A nanobody against a Chryseomicrobium glyoxalase family protein

The surface our nanobody covers is a stretch of β-sheet, with methionine and aromatic side chains across its face and acidic residues in the neighbouring loops. It belongs to a Chryseomicrobium protein of the glyoxalase/bleomycin resistance/extradiol dioxygenase family. Every structure and every effect on binding here comes from computation, with nothing measured in the laboratory.

The target sequence is: MISKLGEVMVYVRDQDEAIRFWRDDMEFVILQDYRDGEMRWVQIAPTADAETTVILHDRAFVEKNSPDINFGTPSLLFFTPDLDALYEKLQAKGVTLGEKVQMGESKFFNFADREDNYFAIMETE

The starting nanobody is: EVQLVESGGGLVQAGESLRLSCAASGSIAGFFAVGWYRQPPGKQREGVAAIIIGDKTLYAESVKGRFAISKANAKNTVYLQMNSLRPEDTAVYYCKVDYGADSYWGQGTQVTVSS

Folding the sequences together gives this model.
């Protein structure tokens, strides 16, 4: 019996830059920054009590040990209660943003991290 | 650079259907969003329908249940099936694709619905 989706892996080339993007630009919290030898496991989430978290994993390290797995960025859709306010905040921080899209009451845009991985964000109702 | 060409517009009577097509010069499989917009006479351009990440579809309230957006990645084409057309659907219809941070627009196709 599966109870939840716990963790989603995002493989990055530079974990320190990824932390700066997600913590400082996107205002995510760092839940853990665990290190064991050359392995570094960085857990992030929008809030400290989020059920699903994202793991920023070092691509080069994992590729060396498991070269055939899929390192592609998963298609993630995030939600915000105020998409216009968030867009202006991210724009002021210099985050790479697509155009805002509005379809009736639905609003969304995409954004890129510092490694040109793209994600989407949509306004909650 | 992606070029988009709309087709399928025309003059129809209220209650009839049209199917718009938007042919892209490159692959649409990697686009983050594809969509249709329209500009009614004397009004600003407005969103009609979009397919966003994860193949989630979005519709303007005025067209829900009447219009259906779809895409055929193998043909690099986006479609808009427009059923139960009304005179207020009269507009120039544009397709748009979002690729990364860039957006590309077609030239538009005229749809005119007479009562």
């Amino acid at each position: 019996m599966i109870s939840k989706l716990g963790e989603v892996m995002v493989y990055v080339r530079d974990q320190d830059e990824a932390i700066r993007f997600w913590r400082d630009d996107m205002e995510f919290v760092i839940l853990q920054d665990y290190r064991d030898g050359e392995m570094r496991w960085v857990q992030i989430a929008p809030t400290a009590d989020a059920e699903t978290t994202v793991i920023l994993h070092d691509r080069a390290f994992v590729e060396k040990n498991s070269p055939d797995i899929n390192f592609g960025t998963p298609s993630l859709l995030f939600f915000t209660p105020d998409l216009d306010a968030l867009y202006e905040k991210l724009q002021a921080k210099g985050v790479t943003l697509g155009e805002k899209v509005q379809m009736g009451e639905s609003k969304f845009f995409n954004f890129a991290d510092r490694e040109d991985n793209y994600f989407a964000i949509m306004e909650t109702e | 650079e992606v070029q988009l060409v709309e087709s399928g517009g025309g003059l129809v009577q209220a209650g009839e259907s049209l199917r718009l097509s938007c042919a892209a010069s490159g692959s649409i499989a990697g686009f983050f969003a594809v969509g249709w917009y329209r500009q009614p006479p004397g009004k600003q351009r407005e969103g009609v329908a979009a397919i966003i990440i994860g193949d989630k579809t979005l519709y303007a309230e005025s067209v829900k249940g009447r219009f259906a957006i779809s895409k055929a990645n193998a043909k690099n084409t986006v479609y808009l099936q427009m059923n139960s057309l009304r005179p207020e659907d009269t507009a120039v219809y544009y397709c748009k694709v979002d690729y990364g941070a860039d957006s590309y627009w077609g030239q538009g196709t005229q749809v005119t619905v007479s009562s």

We number each chain sequentially, without an antibody scheme, and compare each mutant with the incumbent, the best design so far.

We begin in CDR1 with phenylalanine 32 to leucine, where the ring rests against the target's Tyr118. The mutation is predicted to be tolerated. Leucine keeps that contact and adds Asn110, so it seems an adequate substitute here, but the starting design stays.

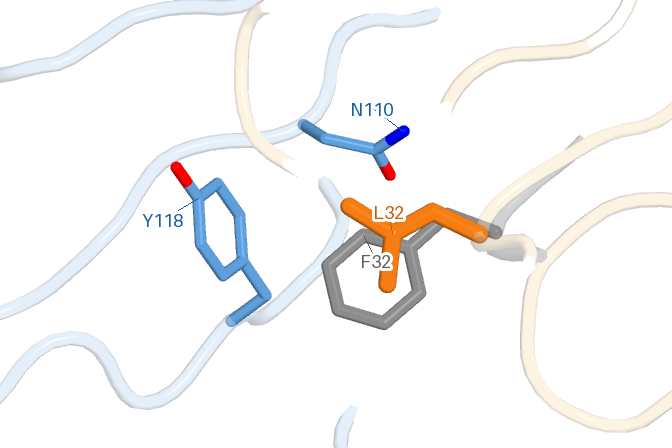
Phenylalanine 32 to leucine near Asn110 and Tyr118, with the old side chain gray, the new one orange and target residues blue. These views use one predicted model apiece and draw its polar contacts as dashes; some don't hold up in repeat predictions, and the text doesn't count them.

In CDR2, we take isoleucine 53 to asparagine, replacing a contact with the target's Ser75 and Ala120. Computed binding hardly moves, and the incumbent stands. Asparagine only grazes those residues, Leu76 and Leu77, suggesting that the original packing contributes little.

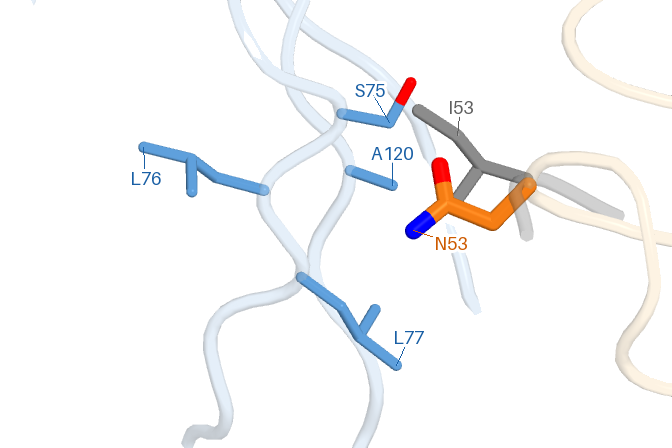
Isoleucine 53 to asparagine, with target Ser75, Leu76, Leu77 and Ala120.

Next come leucine 58 to phenylalanine and aspartate 98 to glutamine. The leucine, in CDR2, lies against the target's Met103, Ser106, Phe108 and Met122; the aspartate, in CDR3, sits near its Glu99. Computed binding goes up, and this becomes the incumbent. Phe58 covers the same patch with a larger side chain, while Gln98 trades charge repulsion for a hydrogen bond to the Glu99 backbone. The binder's Phe32 also shifts from Tyr118 onto Phe108, Phe109 and Ala120, and its Ile53 loosens. Either mutation could be responsible.

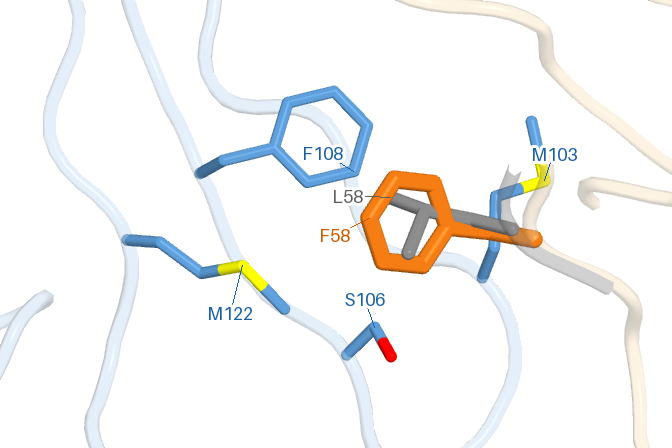
Leucine 58 to phenylalanine, with target Met103, Ser106, Phe108 and Met122.

Now we pair isoleucine 53 to histidine with serine 103 to arginine. The isoleucine just brushes the target's Ser75, and the CDR3 serine hydrogen-bonds to its Glu99. The pair is predicted to weaken binding. Yet histidine packs against Ser75 and Ala120, and arginine forms a salt bridge with Glu99, so the contacts offer no clear explanation.

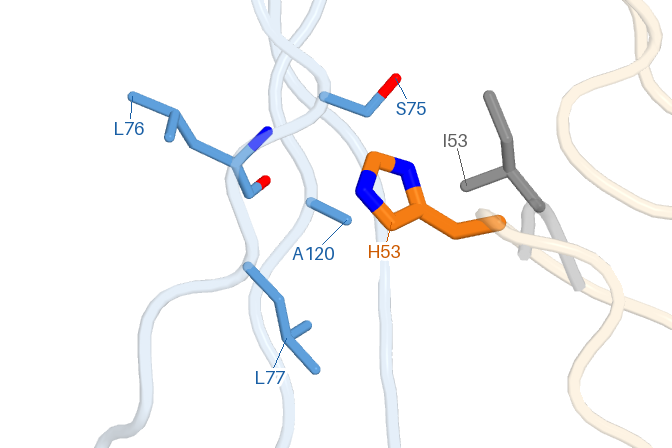
Isoleucine 53 to histidine, with target Ser75, Leu76, Leu77 and Ala120.

Consider phenylalanine 32 to methionine, with the ring now nestled among the target's Phe108, Phe109, Asn110 and Ala120. Computed binding goes down. Methionine reaches only Asn110 and Tyr118, and the binder's Gly100 loses its backbone hydrogen bond to Asn110. Leaving the hydrophobic patch is a plausible cost.

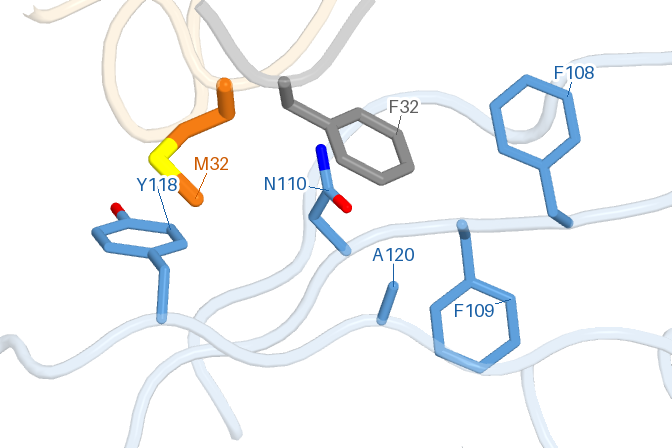
Phenylalanine 32 to methionine, with target Phe108, Phe109, Asn110, Tyr118 and Ala120.

In CDR3, glycine 100 to lysine adds a side chain where only the backbone engages the target, at Asn110. This is predicted to be advantageous, and we carry it forward. Lysine keeps the hydrogen bond, lies against Tyr118 and forms a salt bridge with Asp116. Its long hydrocarbon stem and positive tip appear well matched to an aromatic ring beside an acid.

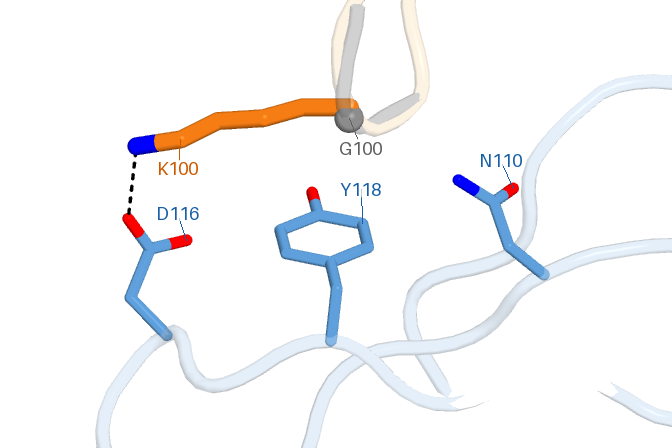
Glycine 100 to lysine, with target Asn110, Asp116 and Tyr118.

Phenylalanine 32 to tyrosine puts a hydroxyl on the ring that sits by the target's Phe108 and Phe109. The prediction is weaker binding. Tyrosine packs only against Tyr118, perhaps because the original site cannot accommodate the hydroxyl.

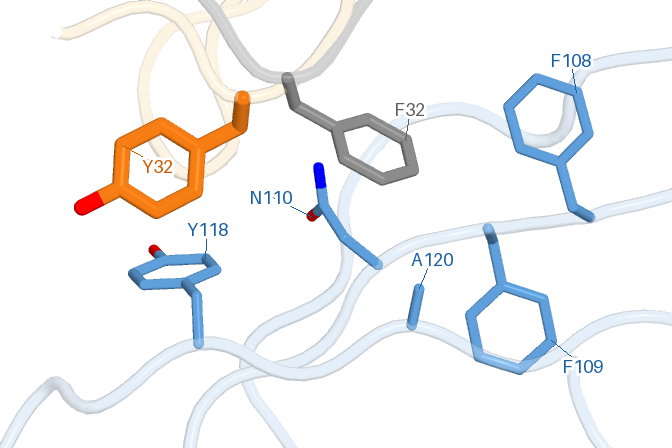
Phenylalanine 32 to tyrosine, with target Phe108, Phe109, Asn110, Tyr118 and Ala120.

We then combine phenylalanine 32 to isoleucine, at that same site, with alanine 50 to aspartate, where a CDR2 methyl group touches the target's Met103. Computed binding falls sharply. Ile32 settles on Asn110 and Tyr118, while Asp50 presses against Met103 and Phe108. Burying a charge between hydrophobic residues is probably costly, though we cannot separate the two effects.

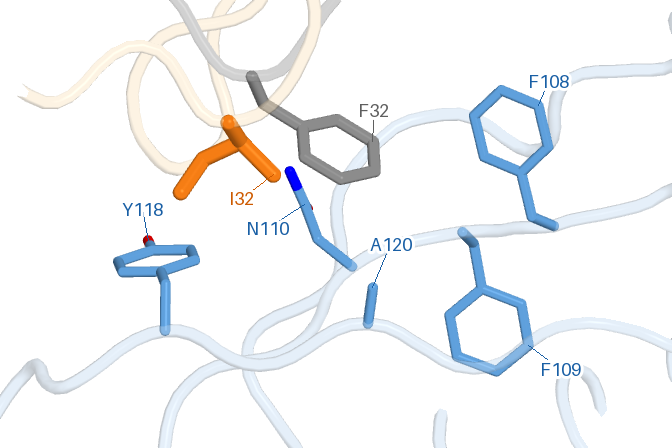
Phenylalanine 32 to isoleucine, with target Phe108, Phe109, Asn110, Tyr118 and Ala120.

What about phenylalanine 32 to valine, a much smaller residue facing the target's Phe108, Phe109, Asn110 and Ala120? It is predicted to be tolerated, without displacing the incumbent. Valine holds on to Phe108 and Asn110, and the binder's Ile52, Ile53 and Lys56 gain contacts. Reaching Phe108 may matter more than being aromatic.

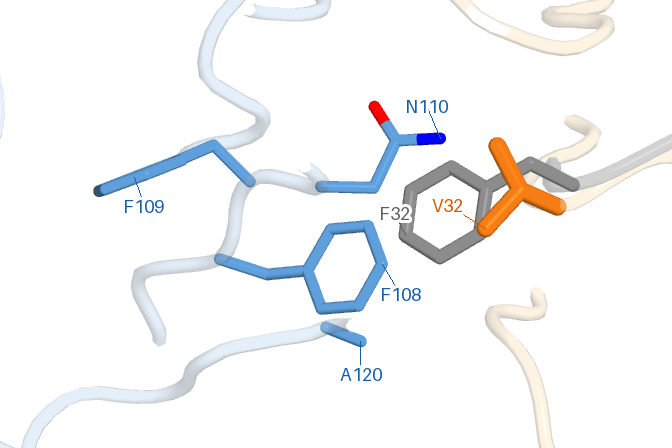
Phenylalanine 32 to valine, with target Phe108, Phe109, Asn110 and Ala120.

The next mutant has phenylalanine 58 to isoleucine and alanine 101 to proline. The ring covers the target's patch around Met103, and the CDR3 alanine touches its Tyr118. Together they are predicted to be damaging. Ile58 keeps the same neighbours and Pro101 adds Thr96, but the binder's Gln98 loses a hydrogen bond it has been making to Asn110. Thinner packing or a constrained loop could each contribute.

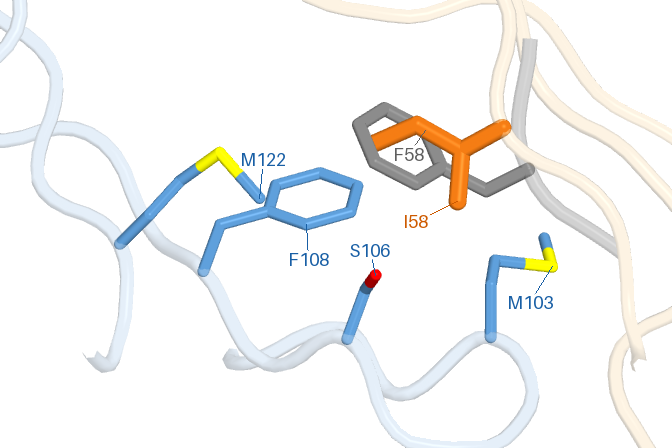
Phenylalanine 58 to isoleucine, with target Met103, Ser106, Phe108 and Met122.

With serine 103 to methionine, we change the binder's hydroxyl partner for the target's Glu99. Computed binding drops. Methionine still touches the glutamate but offers no equivalent hydrogen bond, which likely explains the loss.

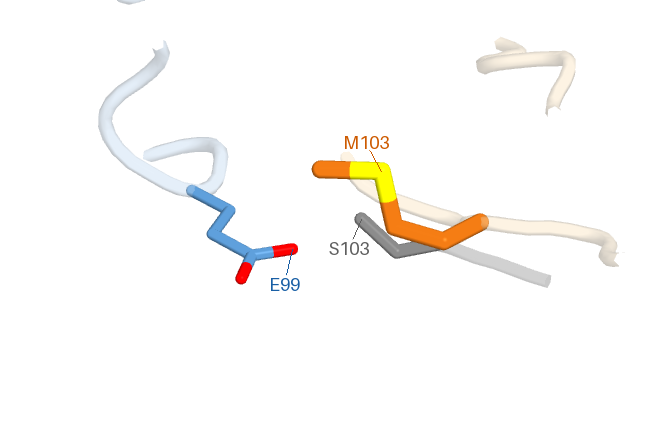
Serine 103 to methionine, with target Glu99.

Tyrosine 59 to leucine comes with serine 103 to glycine. The CDR2 tyrosine skims the target's Met103 and Gly104, while the serine bonds to Glu99. This mutant is predicted to weaken binding. Leucine remains peripheral and glycine makes no lasting contact, so the missing hydrogen bond is again a suspect.

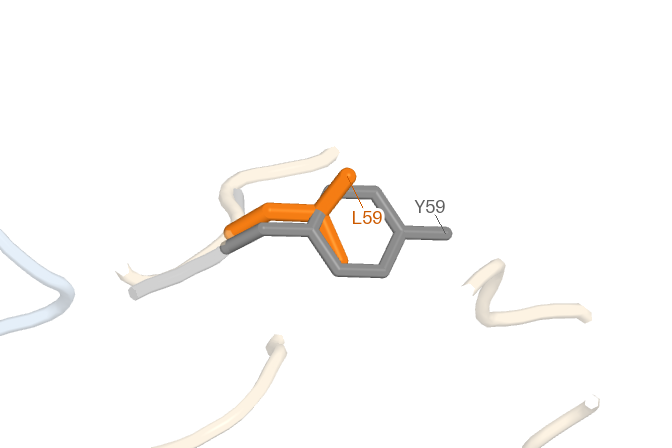
Tyrosine 59 to leucine, with no target residue near enough to draw.

Isoleucine 52 to proline alters a CDR2 residue resting on the target's Phe108. It is predicted to be severely damaging. Proline still touches Phe108, but the binder's Phe32 slips from Phe108, Phe109 and Asn110 onto Tyr118. Proline's rigid backbone may disturb how neighbouring loops sit.

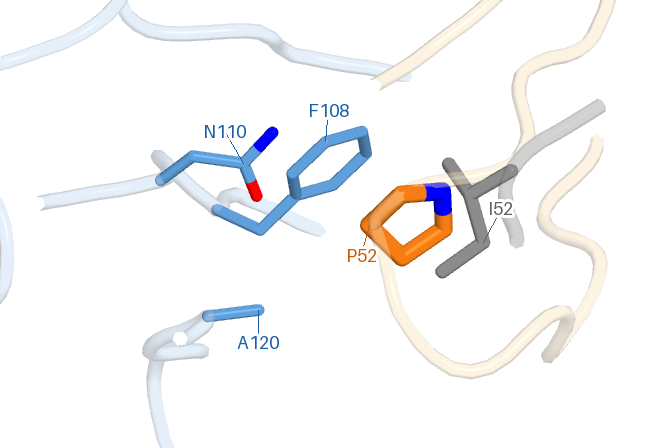
Isoleucine 52 to proline, with target Phe108, Asn110 and Ala120.

Tyrosine 59 to aspartate changes only that glancing contact with the target's Met103 and Gly104. Computed binding is essentially unchanged, so we keep tyrosine. Aspartate scarcely meets Met103, consistent with a position at the rim.

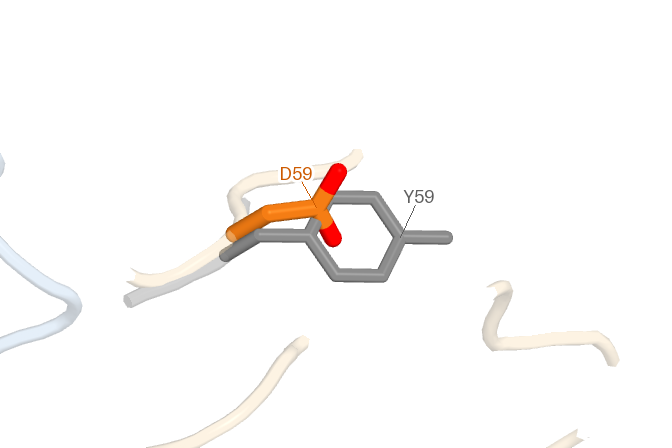
Tyrosine 59 to aspartate, with no target residue near enough to draw.

Now take phenylalanine 32 to leucine together with phenylalanine 58 to tyrosine, two rings that both touch the target's Phe108. Computed binding goes down steeply. Neither replacement reaches Phe108, and the binder's Gln98 and Lys100 both lose hydrogen bonds to Asn110. Leucine's earlier tolerance came before Phe32 had moved onto Phe108, so context may matter, although Tyr58 could also be responsible.

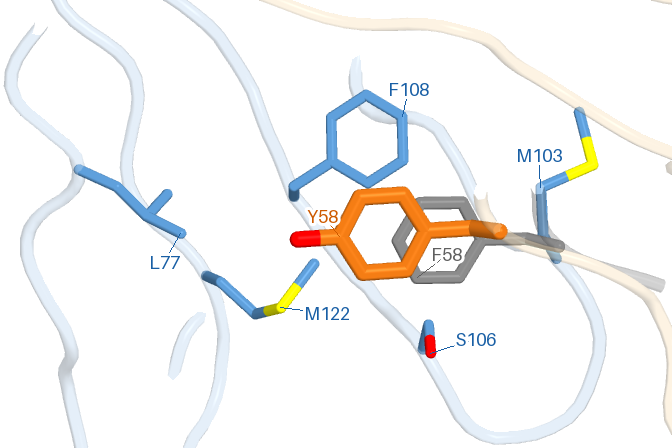
Phenylalanine 58 to tyrosine, with target Leu77, Met103, Ser106, Phe108 and Met122.

Alanine 101 to isoleucine enlarges a residue beside the target's Tyr118. Predicted binding weakens. Isoleucine leaves Tyr118 for Thr96, Leu97 and Gly98, suggesting that the extra bulk fits poorly in alanine's place.

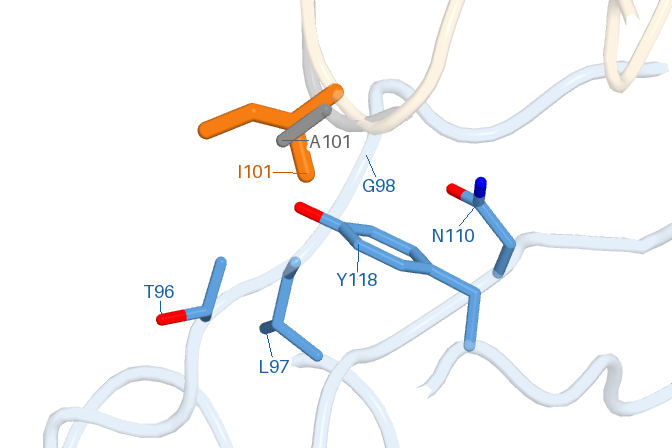
Alanine 101 to isoleucine, with target Thr96, Leu97, Gly98, Asn110 and Tyr118.

We pair phenylalanine 32 to asparagine, at the target's Phe108 and Phe109, with tyrosine 59 to arginine, on the rim by its Met103. The predicted damage is large. Asparagine only grazes Asn110 and Tyr118, arginine has no steady partner, and the binder's Lys100 loses its bond to Asn110. Lost hydrophobic packing at position 32 seems the likelier cause, though it is not isolated.

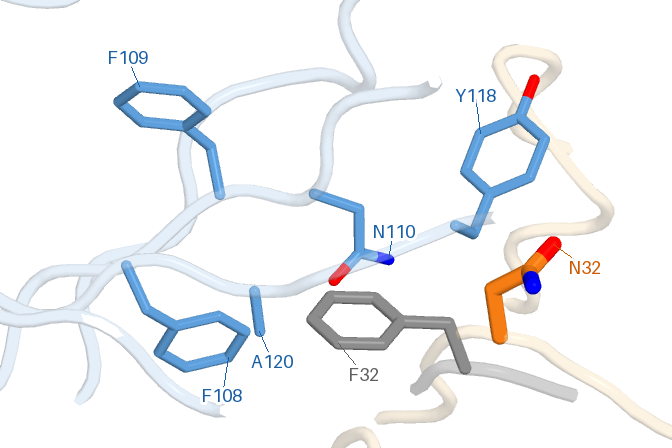
Phenylalanine 32 to asparagine, with target Phe108, Phe109, Asn110, Tyr118 and Ala120.

Isoleucine 52 to methionine places an unbranched side chain at the contact with the target's Phe108. This is predicted to strengthen binding, and it becomes the incumbent. Methionine keeps that partner, while the binder's Gln98 switches its hydrogen bond from Asn110 to the Glu99 backbone. A flexible chain may fit the ring better, but the contacts alone do not settle it.

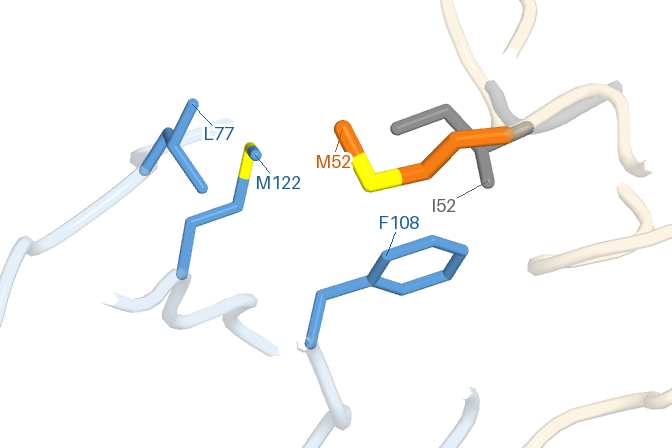
Isoleucine 52 to methionine, with target Leu77, Phe108 and Met122.

Then we try phenylalanine 58 to leucine with tyrosine 59 to phenylalanine. The former covers the target's Met103, Ser106, Phe108 and Met122; the latter brushes Met103 and Gly104. Computed binding declines. Phe59 stays marginal and Leu58 no longer reaches Met122, which suggests that the patch prefers the larger ring.

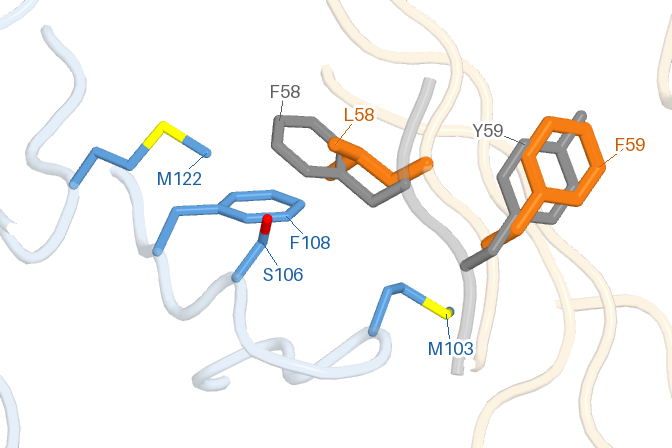
Phenylalanine 58 to leucine and tyrosine 59 to phenylalanine, with target Met103, Ser106, Phe108 and Met122.

The best design therefore carries isoleucine 52 to methionine, leucine 58 to phenylalanine, aspartate 98 to glutamine and glycine 100 to lysine. It has a confidently modelled interface and is predicted to bind far better than the start.

Its sequence is: EVQLVESGGGLVQAGESLRLSCAASGSIAGFFAVGWYRQPPGKQREGVAAIMIGDKTFYAESVKGRFAISKANAKNTVYLQMNSLRPEDTAVYYCKVQYKADSYWGQGTQVTVSS

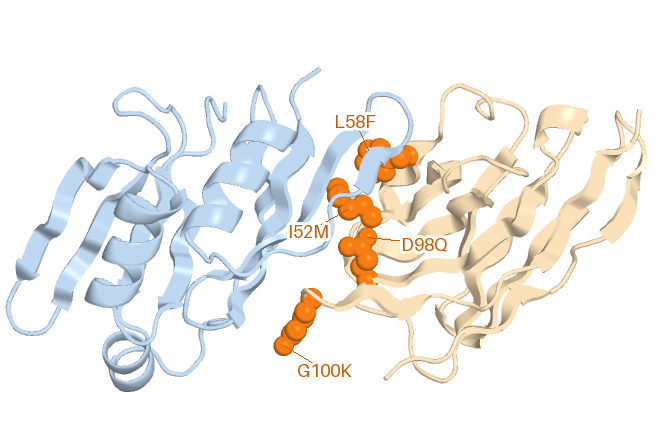
The final complex, with the target pale blue, the binder pale orange and the changed side chains as orange spheres.

So what does this target want? The predictions favor a hydrophobic centre around its Phe108 and Met103, supplied by the binder's Phe32, Met52 and Phe58, with Ala50 and framework Tyr37 alongside. Valine can stand in at position 32. Around the target's Glu99, they favor the binder's Lys96 salt bridge, a neutral Gln98 and the small hydroxyl of Ser103. Toward the target's Asp116 and Tyr118, they favor lysine at binder position 100 and a compact alanine at 101.

Binder positions 53 and 59 look less demanding. The predictions argue against proline at 52, bulk at 101, replacing Ser103, and substitutions that pull position 32 away from the target's Phe108. Less certainly, since these came only in pairs, they also discourage a charge at 50 and giving up phenylalanine at 58.